# Tuning a Minibinder Against an AIG2-like Protein

The starting design was a 68-residue minibinder that laid two helices against a gamma-glutamylcyclotransferase AIG2-like domain-containing protein from Lactobacillales. All structures and outcomes here were computed, and none was checked by experiment.

Target sequence: MQAEVIRPVFVYGSLKAGEFNYKRYLDGKVLTAEPKCARIKGSLYDMPYKGYPALLVEEFSTDWVYGEIFELLDYEATLSQLDGLEGYHGANHPANEYERSVVTVEVWQEQAKEFVAQEVFVYLYRIENDALFTQQAEVMKDGIWRPSVTNEAVQ

Starting design: MTPEEAFERAREDVERALDVFEENLSARLRAAGIDEEERTFLVLQAMKRAGGGIEILRRQFLKEVAEQ

Computed backbone of the complex, before any changes:
Amino acid sequence: MQAEVIRPVFVYGSLKAGEFNYKRYLDGKVLTAEPKCARIKGSLYDMPYKGYPALLVEEFSTDWVYGEIFELLDYEATLSQLDGLEGYHGANHPANEYERSVVTVEVWQEQAKEFVAQEVFVYLYRIENDALFTQQAEVMKDGIWRPSVTNEAVQ
Amino acid sequence: MTPEEAFERAREDVERALDVFEENLSARLRAAGIDEEERTFLVLQAMKRAGGGIEILRRQFLKEVAEQ
């Protein structure tokens, strides 16, 4: 059996379609460019001292964090690049900024008008490695990091 | 055009400059004897910090515009 399981990636910050890292790291590297909306139970924080967000998974939370699912082309190379971008050195490495984890998210099915569970990779923040987090991170109550740019050209 | 749209277009121009920065940083790390795996990681971390820094600038810019 292969040593690696291929999974989509749930993104919730700068890698979302229309955000500043999408073009460099995902554009042309995903199976379908149209983003699939997804959500996970947890807390989303903005880190104004860093300019990008932190996701904490909270299984028993009543709060949702919203993001997007992408299936990666050139899977190993693309995922390795995302690992580097997110400061992930391998499972449970003490220097990790984010931990790449397998979680279950709910993916919106537009035709059925319902959410369906799916296992994905997600980069979860390692707060223990950030001394500024407790004092400076700001919860995003609606679970959405910087709304997608409003398009006047839509319609 | 809104100020947010103007900033975003300026950011798109900076993205091309960041391509040059990324290439140059990698080349200089290679000249310093840093191996490929470590170079790739260091460059990606620098790029992540640059993206975050530009986002911080965007927020300060839009706040100043809103206070007009």

On binder helix 1, E15, D19 and E22 formed salt bridges with target R24. Along helix 2, F41 and L44 packed around target G84, Q45 hydrogen-bonded to the target backbone, and I56 rested on target K50 and G51. Binder K48, R49 and R59 paired with target E86, E97 and D46, respectively.

Each variant was made from, and compared with, the best design so far, called the parent sequence.

## 1. I56→W and R59→H

With I56→W and R59→H, predicted affinity decreased sharply. The variant could not be placed reliably on the target, so its contacts were unknown. Tryptophan may have been too bulky beside target K50 and G51, and the mostly neutral histidine would poorly replace arginine opposite target D46.

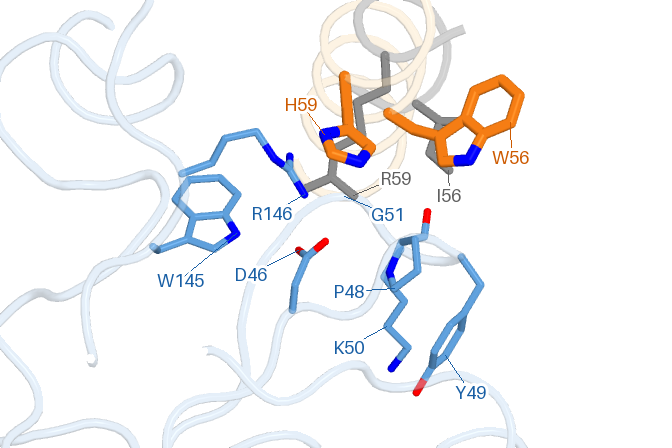
Binder I56→W and R59→H near target D46, K50 and G51, with old side chains gray, new ones orange and target residues blue. These views use one predicted model apiece and draw its polar contacts as dashes; the discussion ignores those that don't recur across predictions.

## 2. R11→M and L18→I

The variant carrying R11→M and L18→I outperformed the starting design in silico and became the parent sequence. Binder R11 had touched target F20 but lay near the positive target R146; methionine made no lasting contact. Binder E15 and I54 now packed against F20, which I18 grazed. Relief of charge repulsion may have helped, although neither mutation was tested alone.

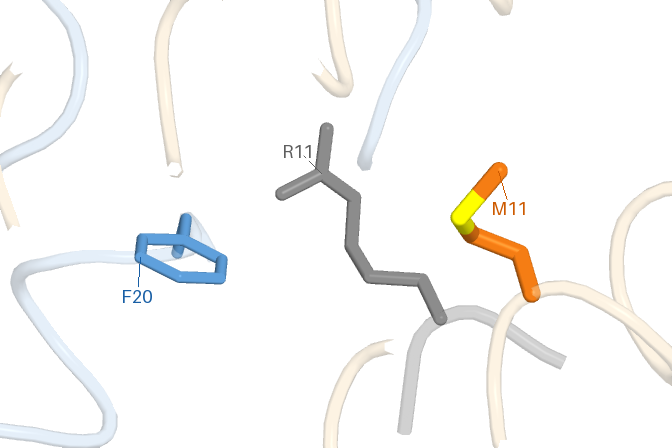
Binder R11→M beside target F20.

## 3. E8→Q and Q45→L

Predicted binding was greatly reduced by E8→Q and Q45→L. Binder position 8 had no stable contact in either form. Q45, however, had hydrogen-bonded to the backbone of target G84 and L85. A leucine side chain cannot make such bonds, which probably explains the decline.

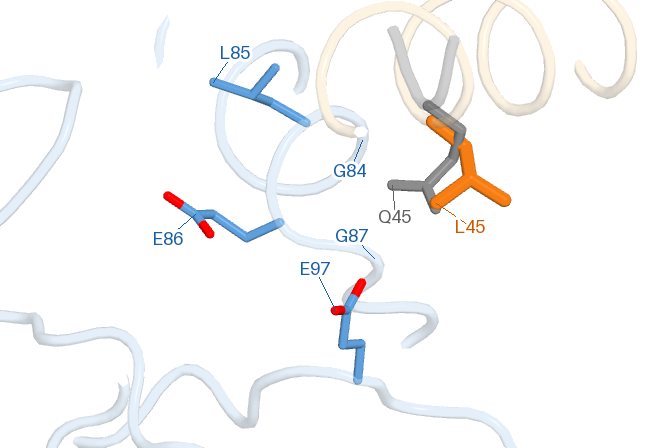
Binder Q45→L near target G84, L85 and E97.

## 4. M47→G and G53→L

Introducing M47→G and G53→L made the design far less likely to bind, by the model. Binder M47 had packed against target F20, whereas glycine scarcely reached it. L53, like the glycine it replaced, only brushed target K50, apparently offering nothing to offset the lost hydrophobic contact.

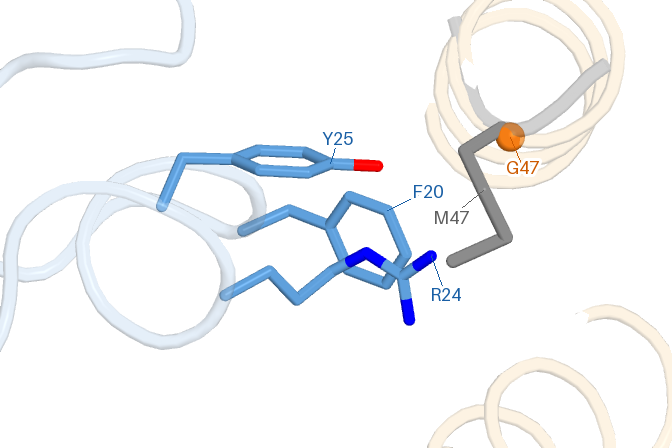
Binder M47→G opposite target F20, R24 and Y25.

## 5. F41→I and R49→K

The pair F41→I and R49→K was far inferior by the score. The ring of binder F41 had covered target G84, G87 and H89; isoleucine merely grazed H89. Binder K49 lost arginine's hydrogen bond to target Y52 and salt bridge to E97, and sat near the like-charged target K50. Preserving hydrophobicity and charge did not preserve the contacts.

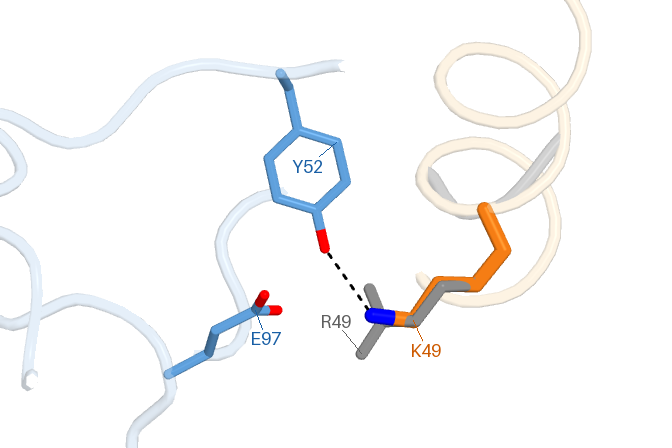
Binder R49→K with target Y52 and E97.

## 6. L44→F and I56→V

Combining L44→F with I56→V caused a large decrease in predicted affinity. Binder L44 had fitted against target Y25, Q81 and G84, and I56 against target K50 and G51. No dependable arrangement emerged for the variant, so crowding by phenylalanine and looser packing by valine remain conjectures.

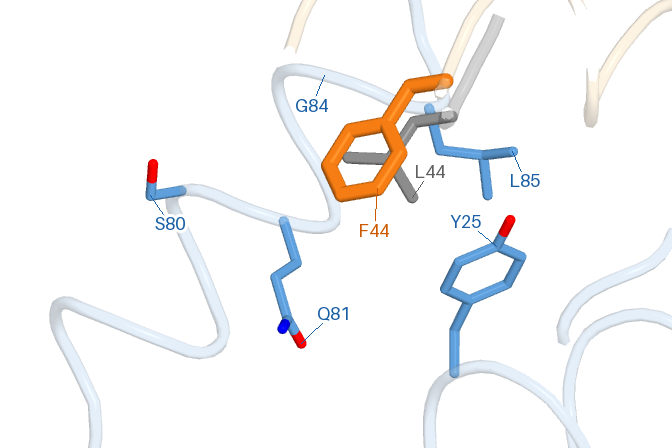
Binder L44→F among target Y25, Q81 and G84.

## 7. R49→M and R59→N

After R49→M and R59→N, predicted binding was essentially unchanged, and the parent sequence was kept. The arginines' links to target Y52, E97 and D46 disappeared. Binder K48, however, switched its salt bridge from target E86 to E97 and hydrogen-bonded to the backbone of target L85, perhaps compensating.

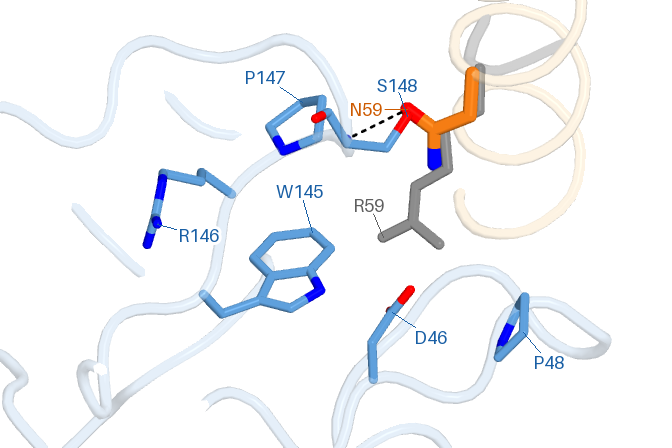
Binder R59→N near target D46, W145 and R146.

## 8. F41→R and L44→I

The F41→R and L44→I variant underperformed heavily in silico. Binder R41 held none of the aromatic ring's contacts, and I44 only skimmed target G84 and L85. The binder shifted, and its Q45 lost the hydrogen bond to target G84, suggesting that packing here helped position the helix.

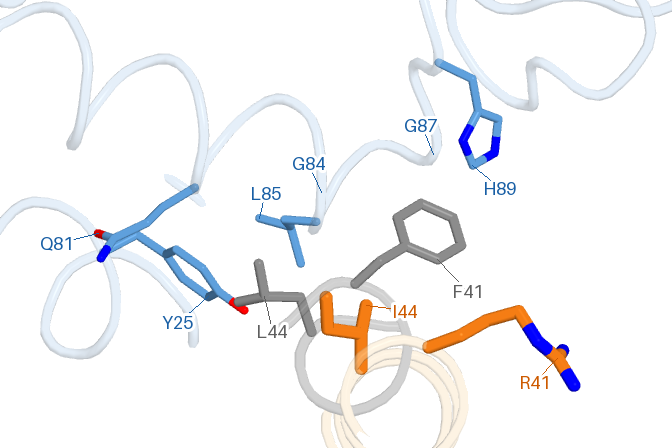
Binder F41→R and L44→I facing target Y25, G84, G87 and H89.

## 9. E5→K and L44→G

Predicted affinity increased with E5→K and L44→G, and both entered the parent sequence. Binder position 5 lost only a glancing contact with target V154. Glycine gave up leucine's packing, but binder T40 now met target Q81, M47 met target Y25, and I18 met target F20. Removing the side chain may have let its neighbors settle closer, though a contribution from K5 cannot be excluded.

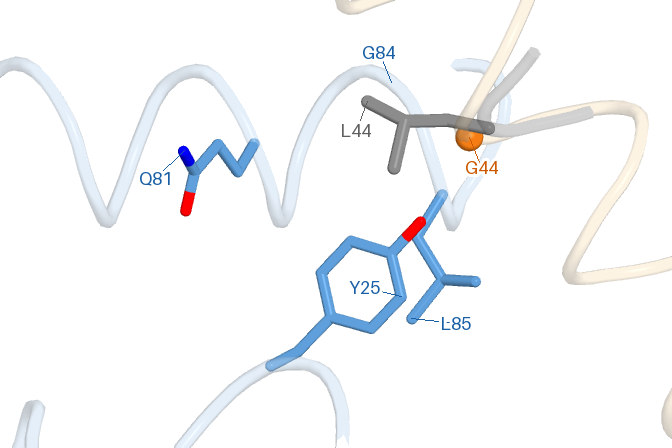
Binder L44→G beside target Y25, Q81, G84 and L85.

## 10. D19→R and K48→Q

Together, D19→R and K48→Q reduced predicted binding. The charge reversal removed binder D19's salt bridge to target R24. Binder Q48 still packed against target Y52 and L85, but lost Y98 and offered E86 a hydrogen bond in place of a salt bridge. Weaker charge pairing at either site could account for the result.

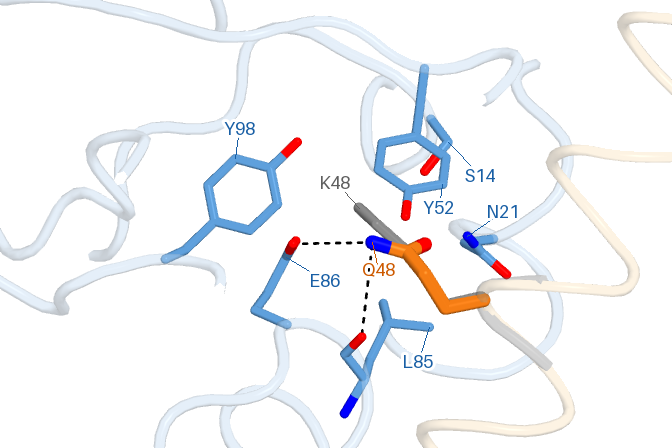
Binder K48→Q among target Y52, L85, E86 and Y98.

## 11. K48→R and I56→L

The mutations K48→R and I56→L left the design about as likely to bind, by the model, and were not retained. Binder R48 kept the salt bridge to target E86 and added a hydrogen bond to target S14, while L56 still covered target K50 and G51. Both replacements seemed to do their predecessors' main jobs.

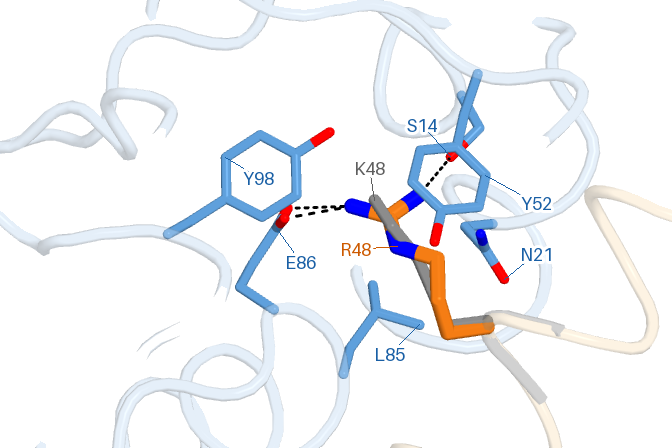
Binder K48→R with target S14, Y52, L85 and E86.

## 12. G51→F and R58→L

With binder G51→F and R58→L, the variant was inferior by the score. The new ring reached target S14, F20, W145 and V149, and L58 touched target V149 as well as S148. Yet binder M47 and I54 both lost F20, so the added bulk may have displaced more useful packing.

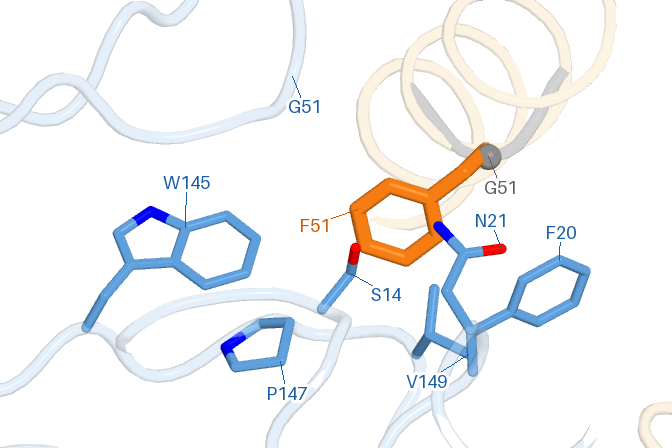
Binder G51→F near target S14, F20, W145 and V149.

## 13. E8→H and E22→D

Predicted affinity held roughly steady with E8→H and E22→D, so the parent sequence stood. Binder E8 had only brushed target V149 and V154, and histidine found no regular partner. Position 22 traded a faint contact with target Y25 for one with R24. Both sites appeared peripheral.

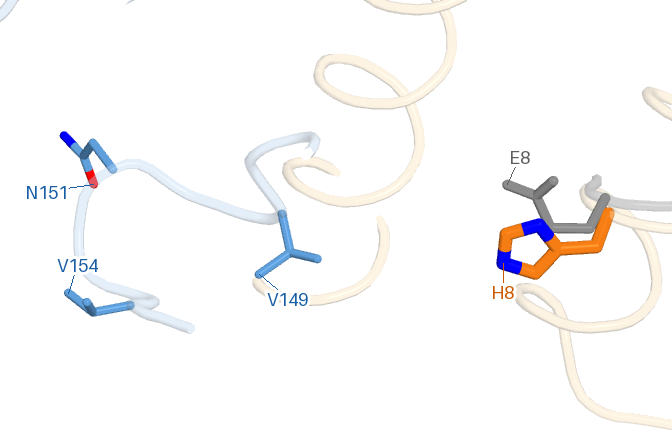
Binder E8→H near target V149, N151 and V154.

## 14. E4→M and G44→F

The combination of E4→M and G44→F underperformed by a wide margin in silico. Binder position 4 stayed out of the interface. F44 packed against target Y25, Q81 and G84, but binder T40 lost Q81, and F41 lost target G84 and G87. The ring plausibly propped its neighbors away from the surface.

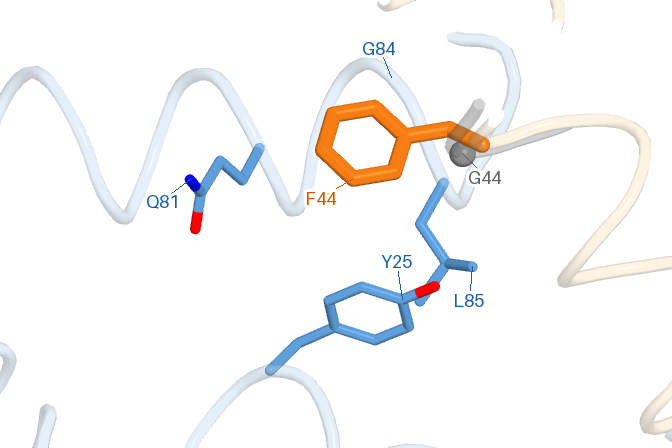
Binder G44→F opposite target Y25, Q81 and G84.

## 15. G52→E and I54→L

Predicted binding fell steeply with G52→E and I54→L. Glutamate pressed against target K50 and Y52, which binder G52 had hardly touched. Binder L54 lost isoleucine's contact with target F20, and binder I18 and M47 also left that ring. Either mutation could have disturbed this hydrophobic cluster.

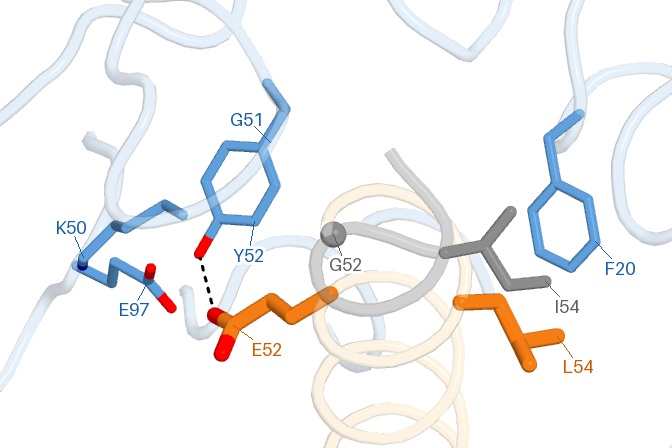
Binder G52→E and I54→L with target F20, K50 and Y52.

## 16. I18→L and G44→A

By the model, I18→L and G44→A made binding much less likely. Binder L18 only grazed target F20, where isoleucine had packed. A44 met target G84, while binder M47 moved from target Y25 to R24. Even a methyl group may have hindered close approach, but its effect could not be separated from that of L18.

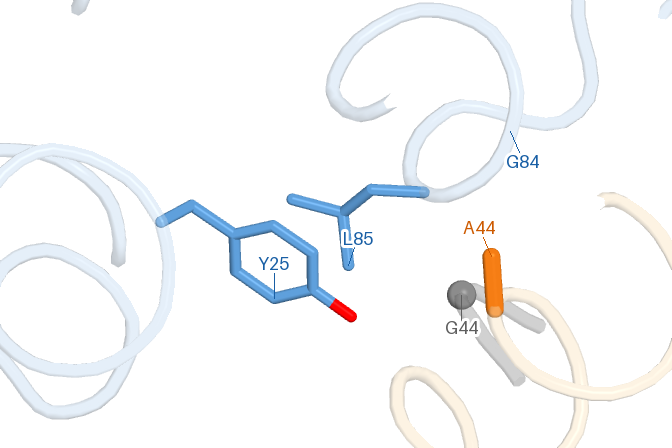
Binder G44→A beside target Y25, G84 and L85.

## The resulting design

Variant 9 was the best overall. It carried E5→K, R11→M, L18→I and L44→G, had a confidently predicted interface, and far outperformed the starting design in silico.

Final sequence: MTPEKAFERAMEDVERAIDVFEENLSARLRAAGIDEEERTFLVGQAMKRAGGGIEILRRQFLKEVAEQ

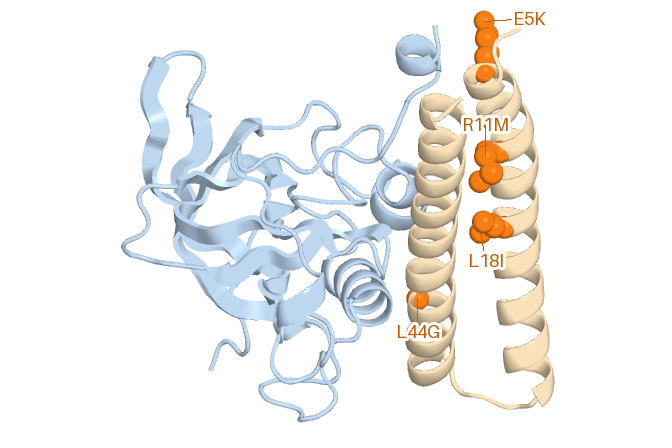
The final complex, with the target pale blue, the binder pale orange and side chains that differ from the start as orange spheres.

## What the predictions favor

Because mutations came in pairs, preferences at single positions are inferences. The predictions favor a hydrophobic cluster of binder I18, M47 and I54 around target F20. Near target G84, where glycines leave the backbone exposed, they favor a flat aromatic ring at binder position 41, a hydrogen-bonding amide at 45 and glycine at 44.

Charge pairing completes the interface, with acidic binder residues at 15 and 19 facing target R24, and lysine or arginine at 48 facing target E86. Isoleucine or leucine suits binder position 56, while the arginines at 49 and 59 could be replaced together at little predicted cost.

The changes to avoid are those that strip packing from target F20, place positive charge at binder position 11, or add bulk at binder glycines 44, 51 and 52. Larger side chains at those glycines made new contacts, but each time other binder residues lost theirs and predicted binding declined.